# Nanobody design against a Staphylococcus aureus YdeI/OmpD-associated protein

This site posed a problem of mixed chemistry: glutamates and lysines lay among aromatic and aliphatic side chains, spread over helices and a stretch of loop. A binder had to cover the nonpolar surface without stranding charged or hydrogen-bonding groups away from water. The target was a YdeI/OmpD-associated family protein from Staphylococcus aureus, possibly a single domain of it.

Target sequence: EKSGKKVEMKKTEEYVIPKELEAKFEEMPQLEASFYKLTPGRQHQYIYHIGQAKRSETRQKRVEKYINQILEGKGMHDK

Starting nanobody (VHH): QVQLQESGGGLVQAGGSLRLSCAASGRTDSIKTMGWFRQAPGKEREFVTAIIMSSGRTNYADSVKGRFTISRDNAKNTAYLQMNSLKPEDTAVYYCAGGTGGISYRPRRYDYWGQGTQVTVSS

Co-folded model of the target and the binder:
């Protein structure tokens, strides 16, 4: 059951970072720097969404989709 | 300052088991993740497994999934690696690692390292 906005806000150190995201961080250090400047909640949204995909190809596509938003300091749902 | 001390390595026949321990001492409140990497001769240090100390969440390299189990004892600031069904290709120096971030396969994300313990699996 979802109870509205009652979501645990956890820091990134409490998650498994998707390897596809980490591979992109190795390729683009600027992306890594921008990602870790995001608030913990925004970091968690990206990690959760990317990691939810069961196939590596899908996780890679999700990483690619959000590169520019992360570089701009935006959360997954920001415009 | 944090120190990591591995123990439990050795020689074992294929199919056998070993249990490694890694005790953290010093300012251990900074360690959020503990894990194990290994390095075989001529190869890069590779991720084996790690555990988030607060939650117990784990991740495993595909090559060890189902055979190795990581656990922790927060009262002792210690991580354990139970290695079952060992194969010759598991032969390596095993390094304990500790970090302040989440589980990562990249060695550079870990701030603290043990000196390593040799695991040798004979056929």
């Amino acid at each position: 059951e979802k109870s509205g906005k009652k979501v645990e806000m956890k820091k990134t150190e409490e998650y498994v970072i998707p390897k596809e995201l980490e591979a992109k961080f190795e390729e683009m250090p600027q992306l890594e720097a921008s990602f870790y400047k995001l608030t913990p909640g925004r970091q968690h949204q990206y990690i959760y969404h990317i990691g939810q995909a069961k196939r590596s190809e899908t996780r890679q596509k999700r990483v690619e989709k959000y590169i520019n938003q992360i570089l701009e300091g935006k959360g997954m749902h920001d415009k | 300052q944090v120190q990591l001390q591995e123990s439990g390595g050795g020689l074992v026949q294929a199919g056998g088991s070993l249990r490694l321990s890694c005790a953290a001492s010093g300012r251990t409140d900074s360690i959020k993740t503990m894990g194990w990497f290994r390095q075989a001769p001529g190869k890069e240090r590779e991720f084996v497994t790690a555990i988030i100390m607060s939650s117990g969440r784990t991740n495993y390299a595909d090559s060890v999934k189902g055979r190795f189990t990581i656990s922790r004892d927060n009262a002792k600031n210690t991580a354990y690696l139970q290695m079952n069904s060992l194969k010759p290709e598991d032969t390596a120096v095993y390094y304990c690692a500790g970090g302040t971030g989440g589980i990562s396969y990249r060695p550079r994300r870990y701030d603290y390292w043990g000196q390593g313990t040799q695991v040798t699996v004979s056929s």

All structures and effects on binding here are a prediction model's estimates, not measurements. Residues are numbered sequentially along each chain, not by an antibody scheme. Each design was compared with the parent, the best design up to that point.

At the start, the binder's CDR3 paired backbone to backbone with target Y15 and I17 and set arginines against target E22 and E32. CDR2 lay along target E14 to V16.

## 1. T to S at position 100, R to P at position 109

In CDR3, T100 grazed target E13, while R109 formed a salt bridge with target E32 and rested against Y36. The design came out far behind in the prediction, with no reliable binding geometry. Proline removes the charge and constrains the backbone, a plausible cause, though neither mutation was tested alone.

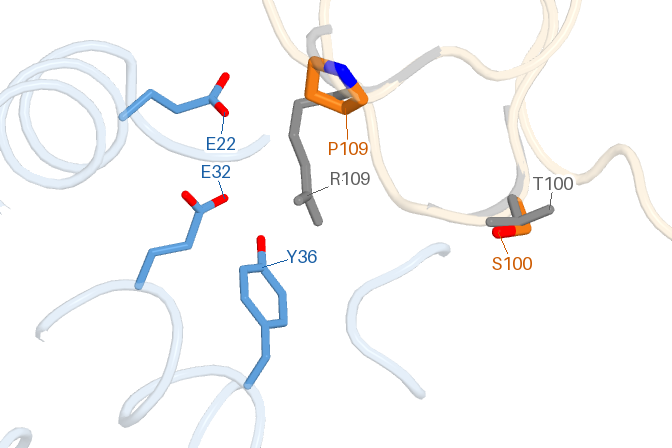
R to P at 109 and T to S at 100, laid onto the parent's pose near target E22, E32 and Y36, with old side chains gray, new ones orange and target residues blue. The close-ups each come from a single predicted structure, whose polar contacts are dashed; the text counts only contacts that most of the models share.

## 2. Y to R at position 105

Y105 in CDR3 lay against target K19 and E22 and hydrogen-bonded to E22 and the A23 backbone. Predicted affinity was higher, and this became the parent. R105 kept the K19 contact and its backbone bond to E22, while binder R106 switched a salt bridge from target E22 to E26. Extra positive charge may have suited this acidic helix.

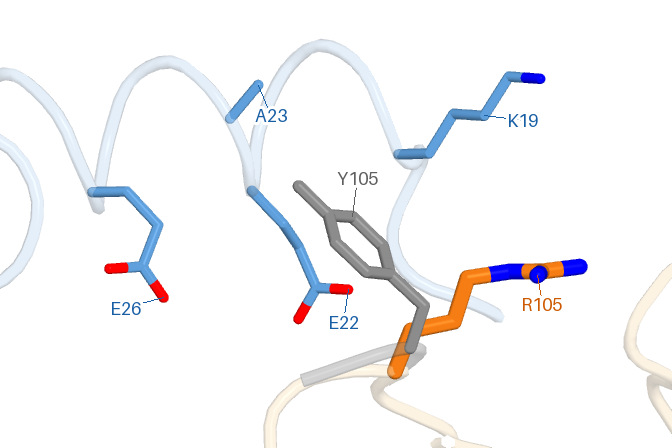
Y to R at 105, with target K19, E22, A23 and E26.

## 3. R to K at position 108

R108 in CDR3 formed a salt bridge with target E32. Computed binding was essentially unchanged, so the parent stayed. Lysine made the same bridge, suggesting that the charge mattered more than the group carrying it.

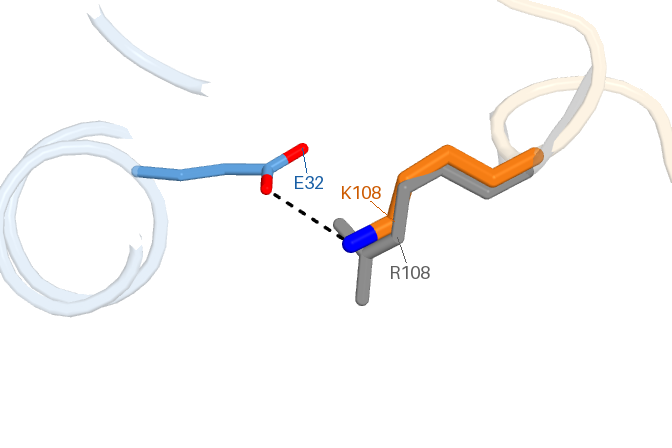
R to K at 108, with target E32.

## 4. I to F at position 52

I52 in CDR2 sat against target E13, E14 and Y15. The mutation was predicted to stabilize the complex and was carried forward. F52 covered target E14, Y15 and V16, and binder S55 gained hydrogen bonds to E14, although binder K32 lost contact with E13, and R57 and N59 with V16. The broad ring probably seated CDR2 better on this loop.

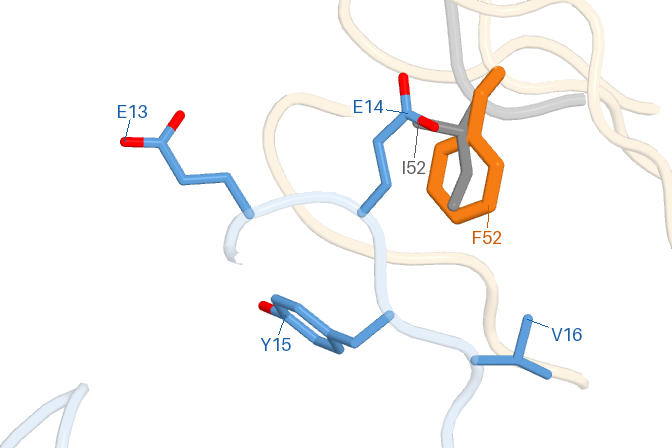
I to F at 52, with target E13 to V16.

## 5. F to R at position 52, R to W at position 57

In CDR2, F52 covered target E14 to V16, and R57 only brushed E14. The design ranked far lower and could not be placed confidently on the target. Replacing the ring with a charge may have been responsible, but the tryptophan could also have contributed.

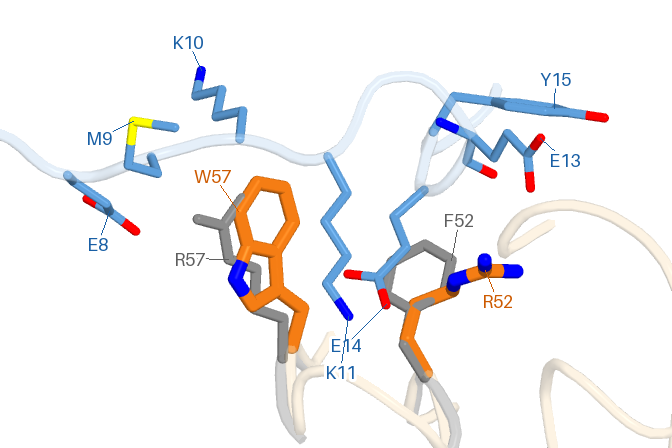
F to R at 52 and R to W at 57, laid onto the parent's pose near target E8 to K11 and E13 to Y15.

## 6. S to Y at position 54, G to R at position 102

S54 in CDR2 skimmed target E14, and the backbone of G102 in CDR3 hydrogen-bonded to target Y15. Computed binding went down sharply, and the binder shifted. Y54 met target E8, while R102 bonded to the T12 and P40 backbones and touched E13, I17 and I47. Binder I103 lost its backbone pairing with Y15, which the new contacts apparently could not repay.

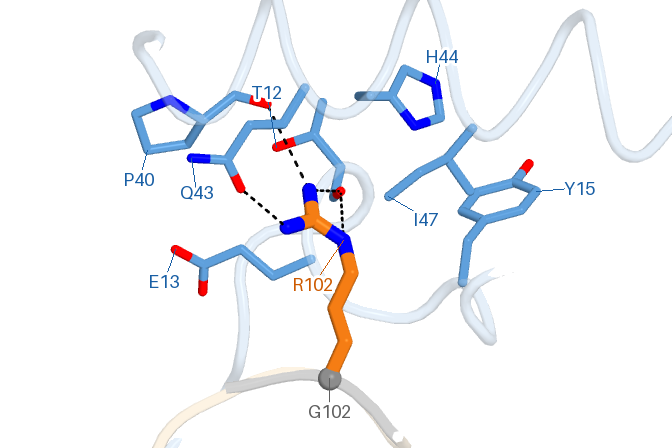
G to R at 102, with the parent laid onto the new pose near target T12, E13, Y15, P40 and I47.

## 7. R to Y at position 106

R106 in CDR3 stretched across target E22, F25 and E26 and formed a salt bridge with E32. Predicted affinity was lower. Tyrosine still touched E22 and E26 but lost F25 and the bridge, suggesting that arginine's reach and charge were useful here.

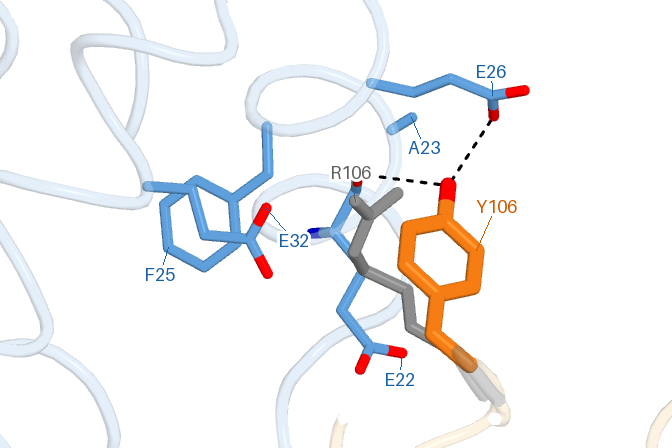
R to Y at 106, with target E22, F25, E26 and E32.

## 8. S to N at position 55

S55 in CDR2 hydrogen-bonded to target E14 through both backbone and side chain. The change was predicted to destabilize the complex severely. N55 hardly reached E14, though binder S54 picked up a bond to it. The longer amide probably could not reproduce serine's close geometry.

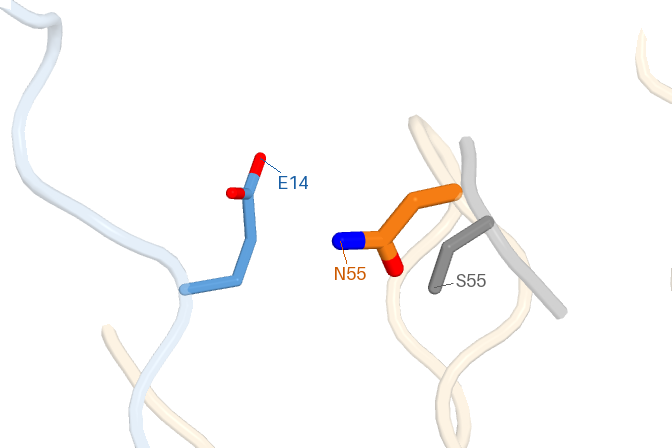
S to N at 55, with target E14.

## 9. S to P at position 55, R to G at position 106

Binder S55 bonded to target E14, and R106 spanned E22, F25 and E26 while pairing with E32. This design fell far behind in the prediction and had no dependable pose. Proline lacks serine's hydrogen-bond donors and glycine has no side chain, so both ends of the interface presumably suffered.

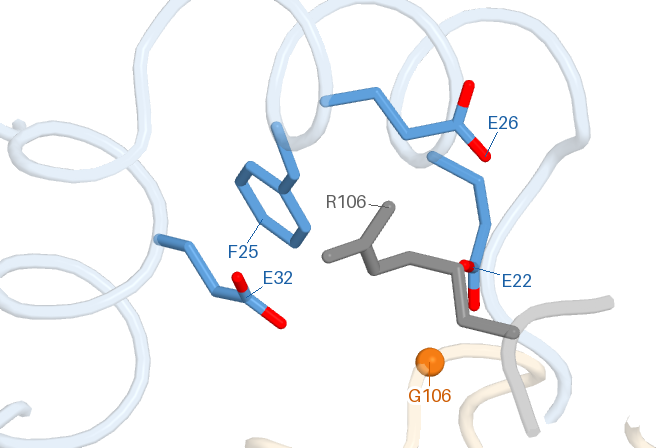
R to G at 106, with target E22, F25, E26 and E32.

## 10. S to N at position 104, R to H at position 108

In CDR3, S104 hydrogen-bonded to target E22, and R108 lay against E32 in a salt bridge. The pair ranked lower. N104 instead touched target I17 and bonded to Y36, H108 made a hydrogen bond to E32, and binder R105 settled against E22. Either the lost serine bond or histidine's mostly neutral ring could explain the drop.

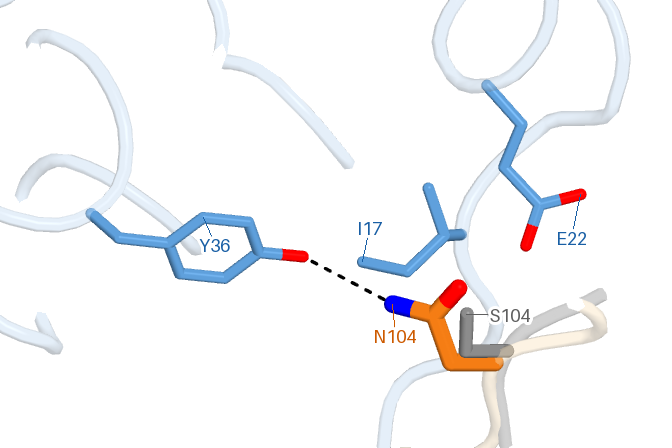
S to N at 104, with target I17, E22 and Y36.

## 11. F to D at position 52

Binder F52 rested on target E14, Y15 and V16. Predicted affinity was much lower, and no convincing complex emerged. Aspartate offers little nonpolar surface and would probably be repelled by E14.

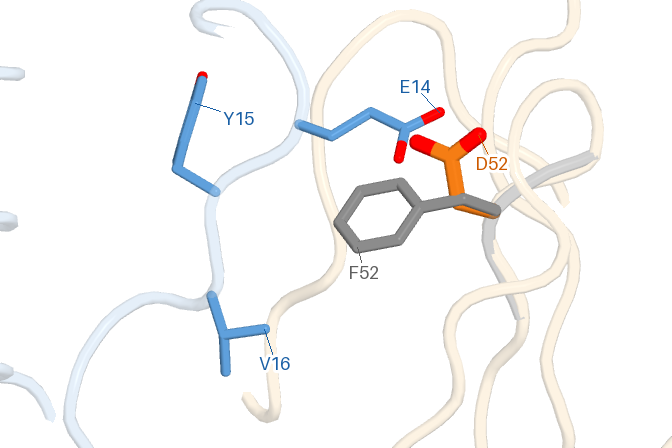
F to D at 52, laid onto the parent's pose near target E14, Y15 and V16.

## 12. R to K at position 57, G to R at position 101

Binder R57 made slight contact with target E14, as did G101 in CDR3 with Y15. Computed binding dropped steeply. K57 had no consistent partner, and R101 only grazed target Y15 and Y36. The contacts did not explain so large a loss, though CDR3 may have needed glycine's flexibility.

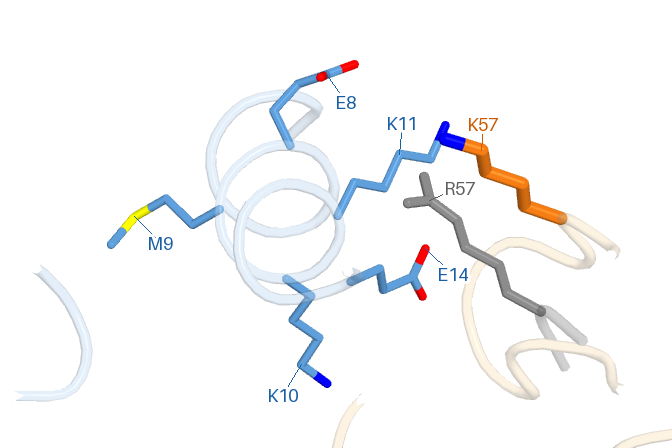
R to K at 57, with target E8 to K11 and E14.

## 13. R to K at position 57, G to M at position 102

Binder R57 brushed target E14, and G102 offered only a backbone bond to Y15. The design came out ahead in the prediction, and both mutations entered the parent. M102 nestled against target Y15, I17 and I47, and K57 bonded to the E14 backbone. Binder N59 regained target V16, while F52 lost it and S55 lost its backbone bond to E14. Methionine plausibly filled a hydrophobic patch, but its share was not isolated. The result also cast suspicion on R101 in design 12.

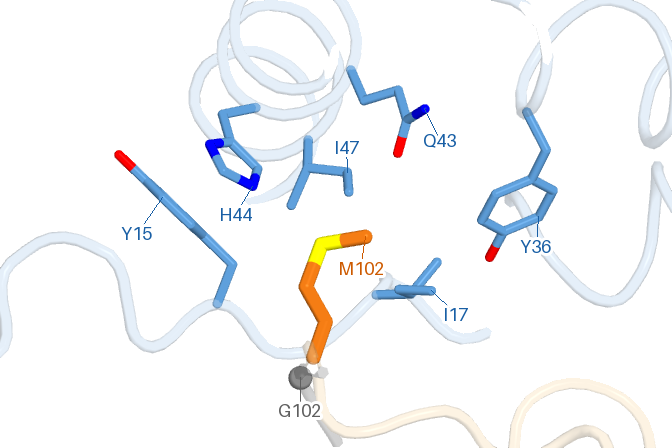
G to M at 102, with target Y15, I17, Y36 and I47.

## 14. R to Y at position 105

Binder R105 touched target K19 and bonded through its backbone to E22. The reversion ranked about level, and arginine was retained. Y105 kept both contacts and added target V16, while binder R106 lost F25. Arginine's advantage in design 2 apparently depended on the surrounding sequence.

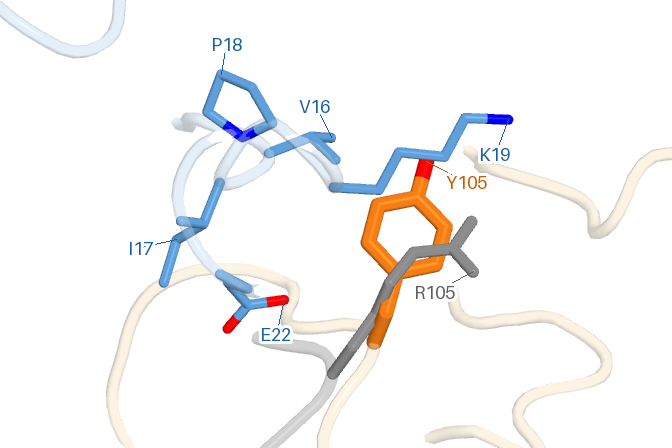
R to Y at 105, with target V16 to K19 and E22.

## 15. I to T at position 31

I31 in CDR1 had no lasting contact with the target. Predicted affinity hardly moved, and the parent was kept. Threonine also stayed clear of the target, as expected for a position outside the interface.

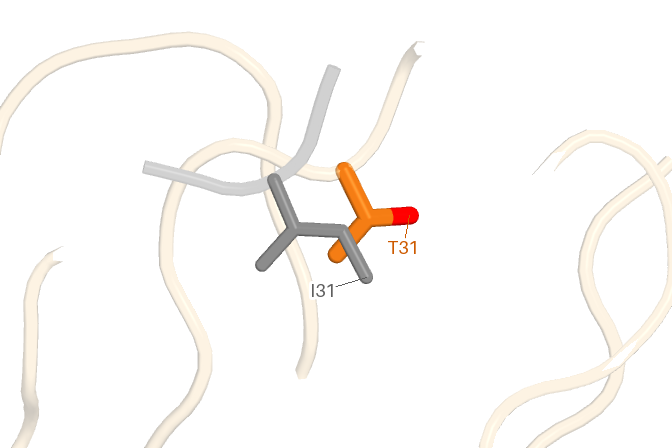
I to T at 31, with no target residue close enough to draw.

## 16. R to W at position 105

Binder R105 lay beside target K19, its backbone bonded to E22. Computed binding went down. W105 touched K19, E22 and E26 but lost that bond. Binder R106 and R109 gained salt bridges to E22 and R109 bonded to Y36, while R106 left F25. The bulky indole may have displaced a backbone that arginine and tyrosine both left in place.

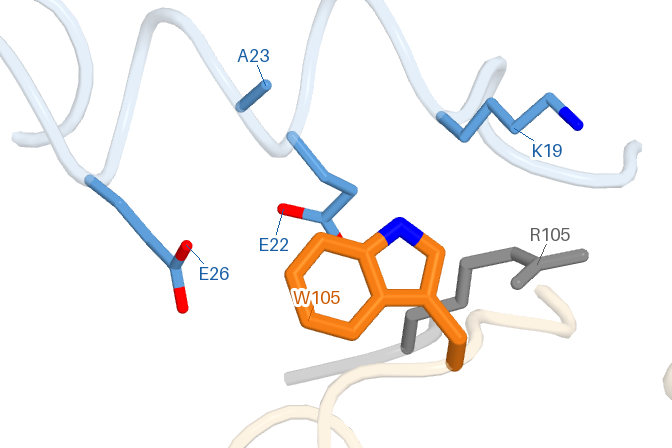
R to W at 105, with target K19, E22, A23 and E26.

## 17. S to L at position 55

Binder S55 hydrogen-bonded to target E14. The mutation was predicted to destabilize the complex greatly. L55 leaned on target Y15 instead, binder K57 lost its E14 bond, and R106 lost F25. New links from binder R105 to target I17 and E22 did not compensate. As with asparagine, the small hydroxyl seemed hard to replace.

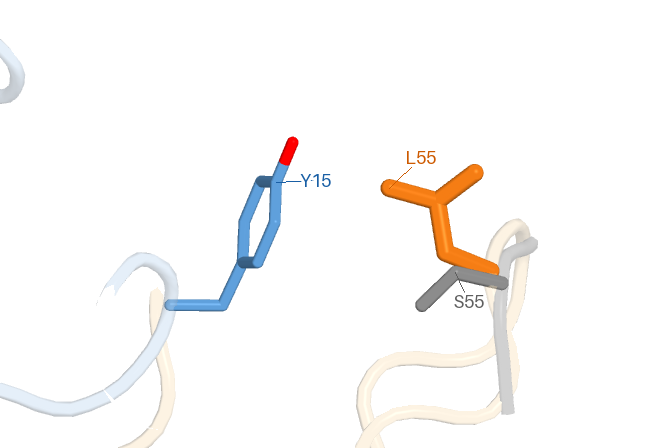
S to L at 55, with the parent laid onto the new pose near target Y15.

## 18. F to R at position 52

Binder F52 lay against target E14 and Y15. The design ranked much lower. R52 touched target E13 instead, and binder S55 and K57 both lost their bonds to E14. Despite the nearby glutamates, this position appeared to need a hydrophobic group to hold CDR2 in place.

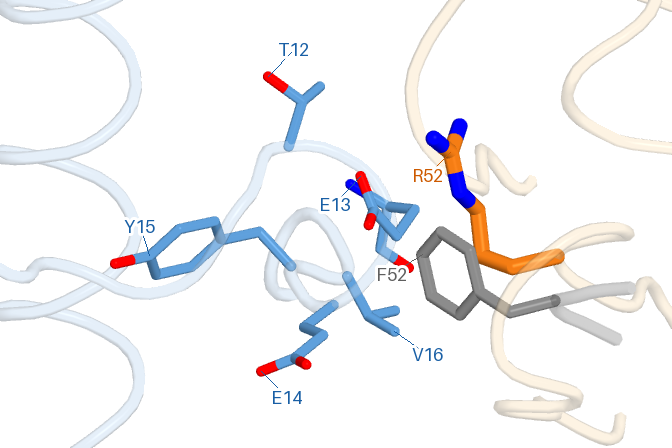
F to R at 52, with target T12 to V16.

## 19. I to F at position 103

I103 in CDR3 paired with the backbone of target Y15 and I17 and touched V16. Predicted affinity fell sharply. F103 kept those contacts, but CDR2 rearranged: binder F52 traded target Y15 for V16, K57 lost E14 and N59 lost V16, while S55 regained its backbone bond to E14. The ring may have crowded CDR2, though the size of the loss remained unexplained.

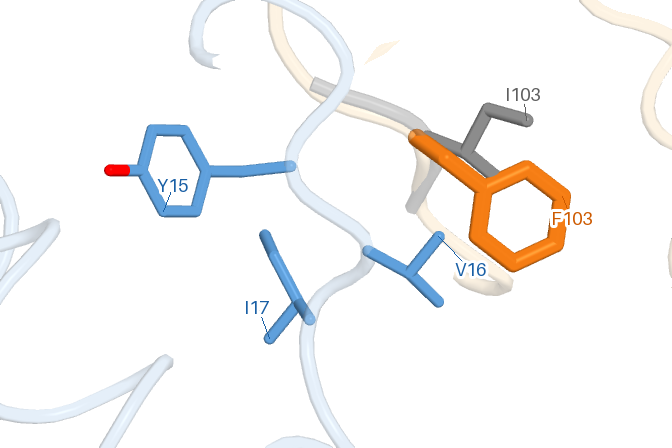
I to F at 103, with target Y15, V16 and I17.

## The resulting nanobody

Design 13 was the best overall, carrying I to F at position 52, R to K at 57, G to M at 102 and Y to R at 105. It came out far ahead of the start in the prediction, with a confidently modelled interface that also included a salt bridge from framework D62 to target K19.

Final sequence: QVQLQESGGGLVQAGGSLRLSCAASGRTDSIKTMGWFRQAPGKEREFVTAIFMSSGKTNYADSVKGRFTISRDNAKNTAYLQMNSLKPEDTAVYYCAGGTGMISRRPRRYDYWGQGTQVTVSS

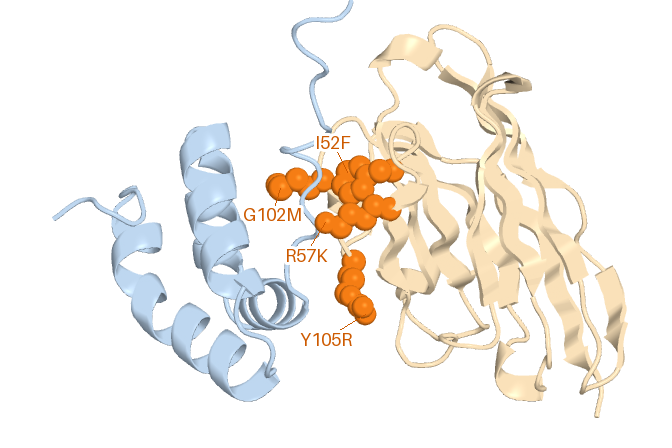
The final complex, with the target pale blue, the binder pale orange and side chains that differ from the start as orange spheres.

## What the target wanted from a binder

Along the target's E14 to I17 loop, the predictions favored backbone pairing through binder I103, an aromatic at 52 and a small hydroxyl at 55 facing E14. Methionine at 102, reaching target Y15, I17 and I47, was favored together with lysine at 57.

On the acidic helical face, they favored arginine at binder position 106 and either arginine or lysine at 108. S104 and R109 also held polar contacts there, though neither was tested alone. Position 105 accepted arginine or tyrosine.

The predictions disfavored either charge at 52, larger side chains at 55, and added bulk in the form of phenylalanine at 103 or tryptophan at 105. Arginine at 101 or 102 and proline at 55 or 109 were also suspect, although each appeared only alongside another mutation.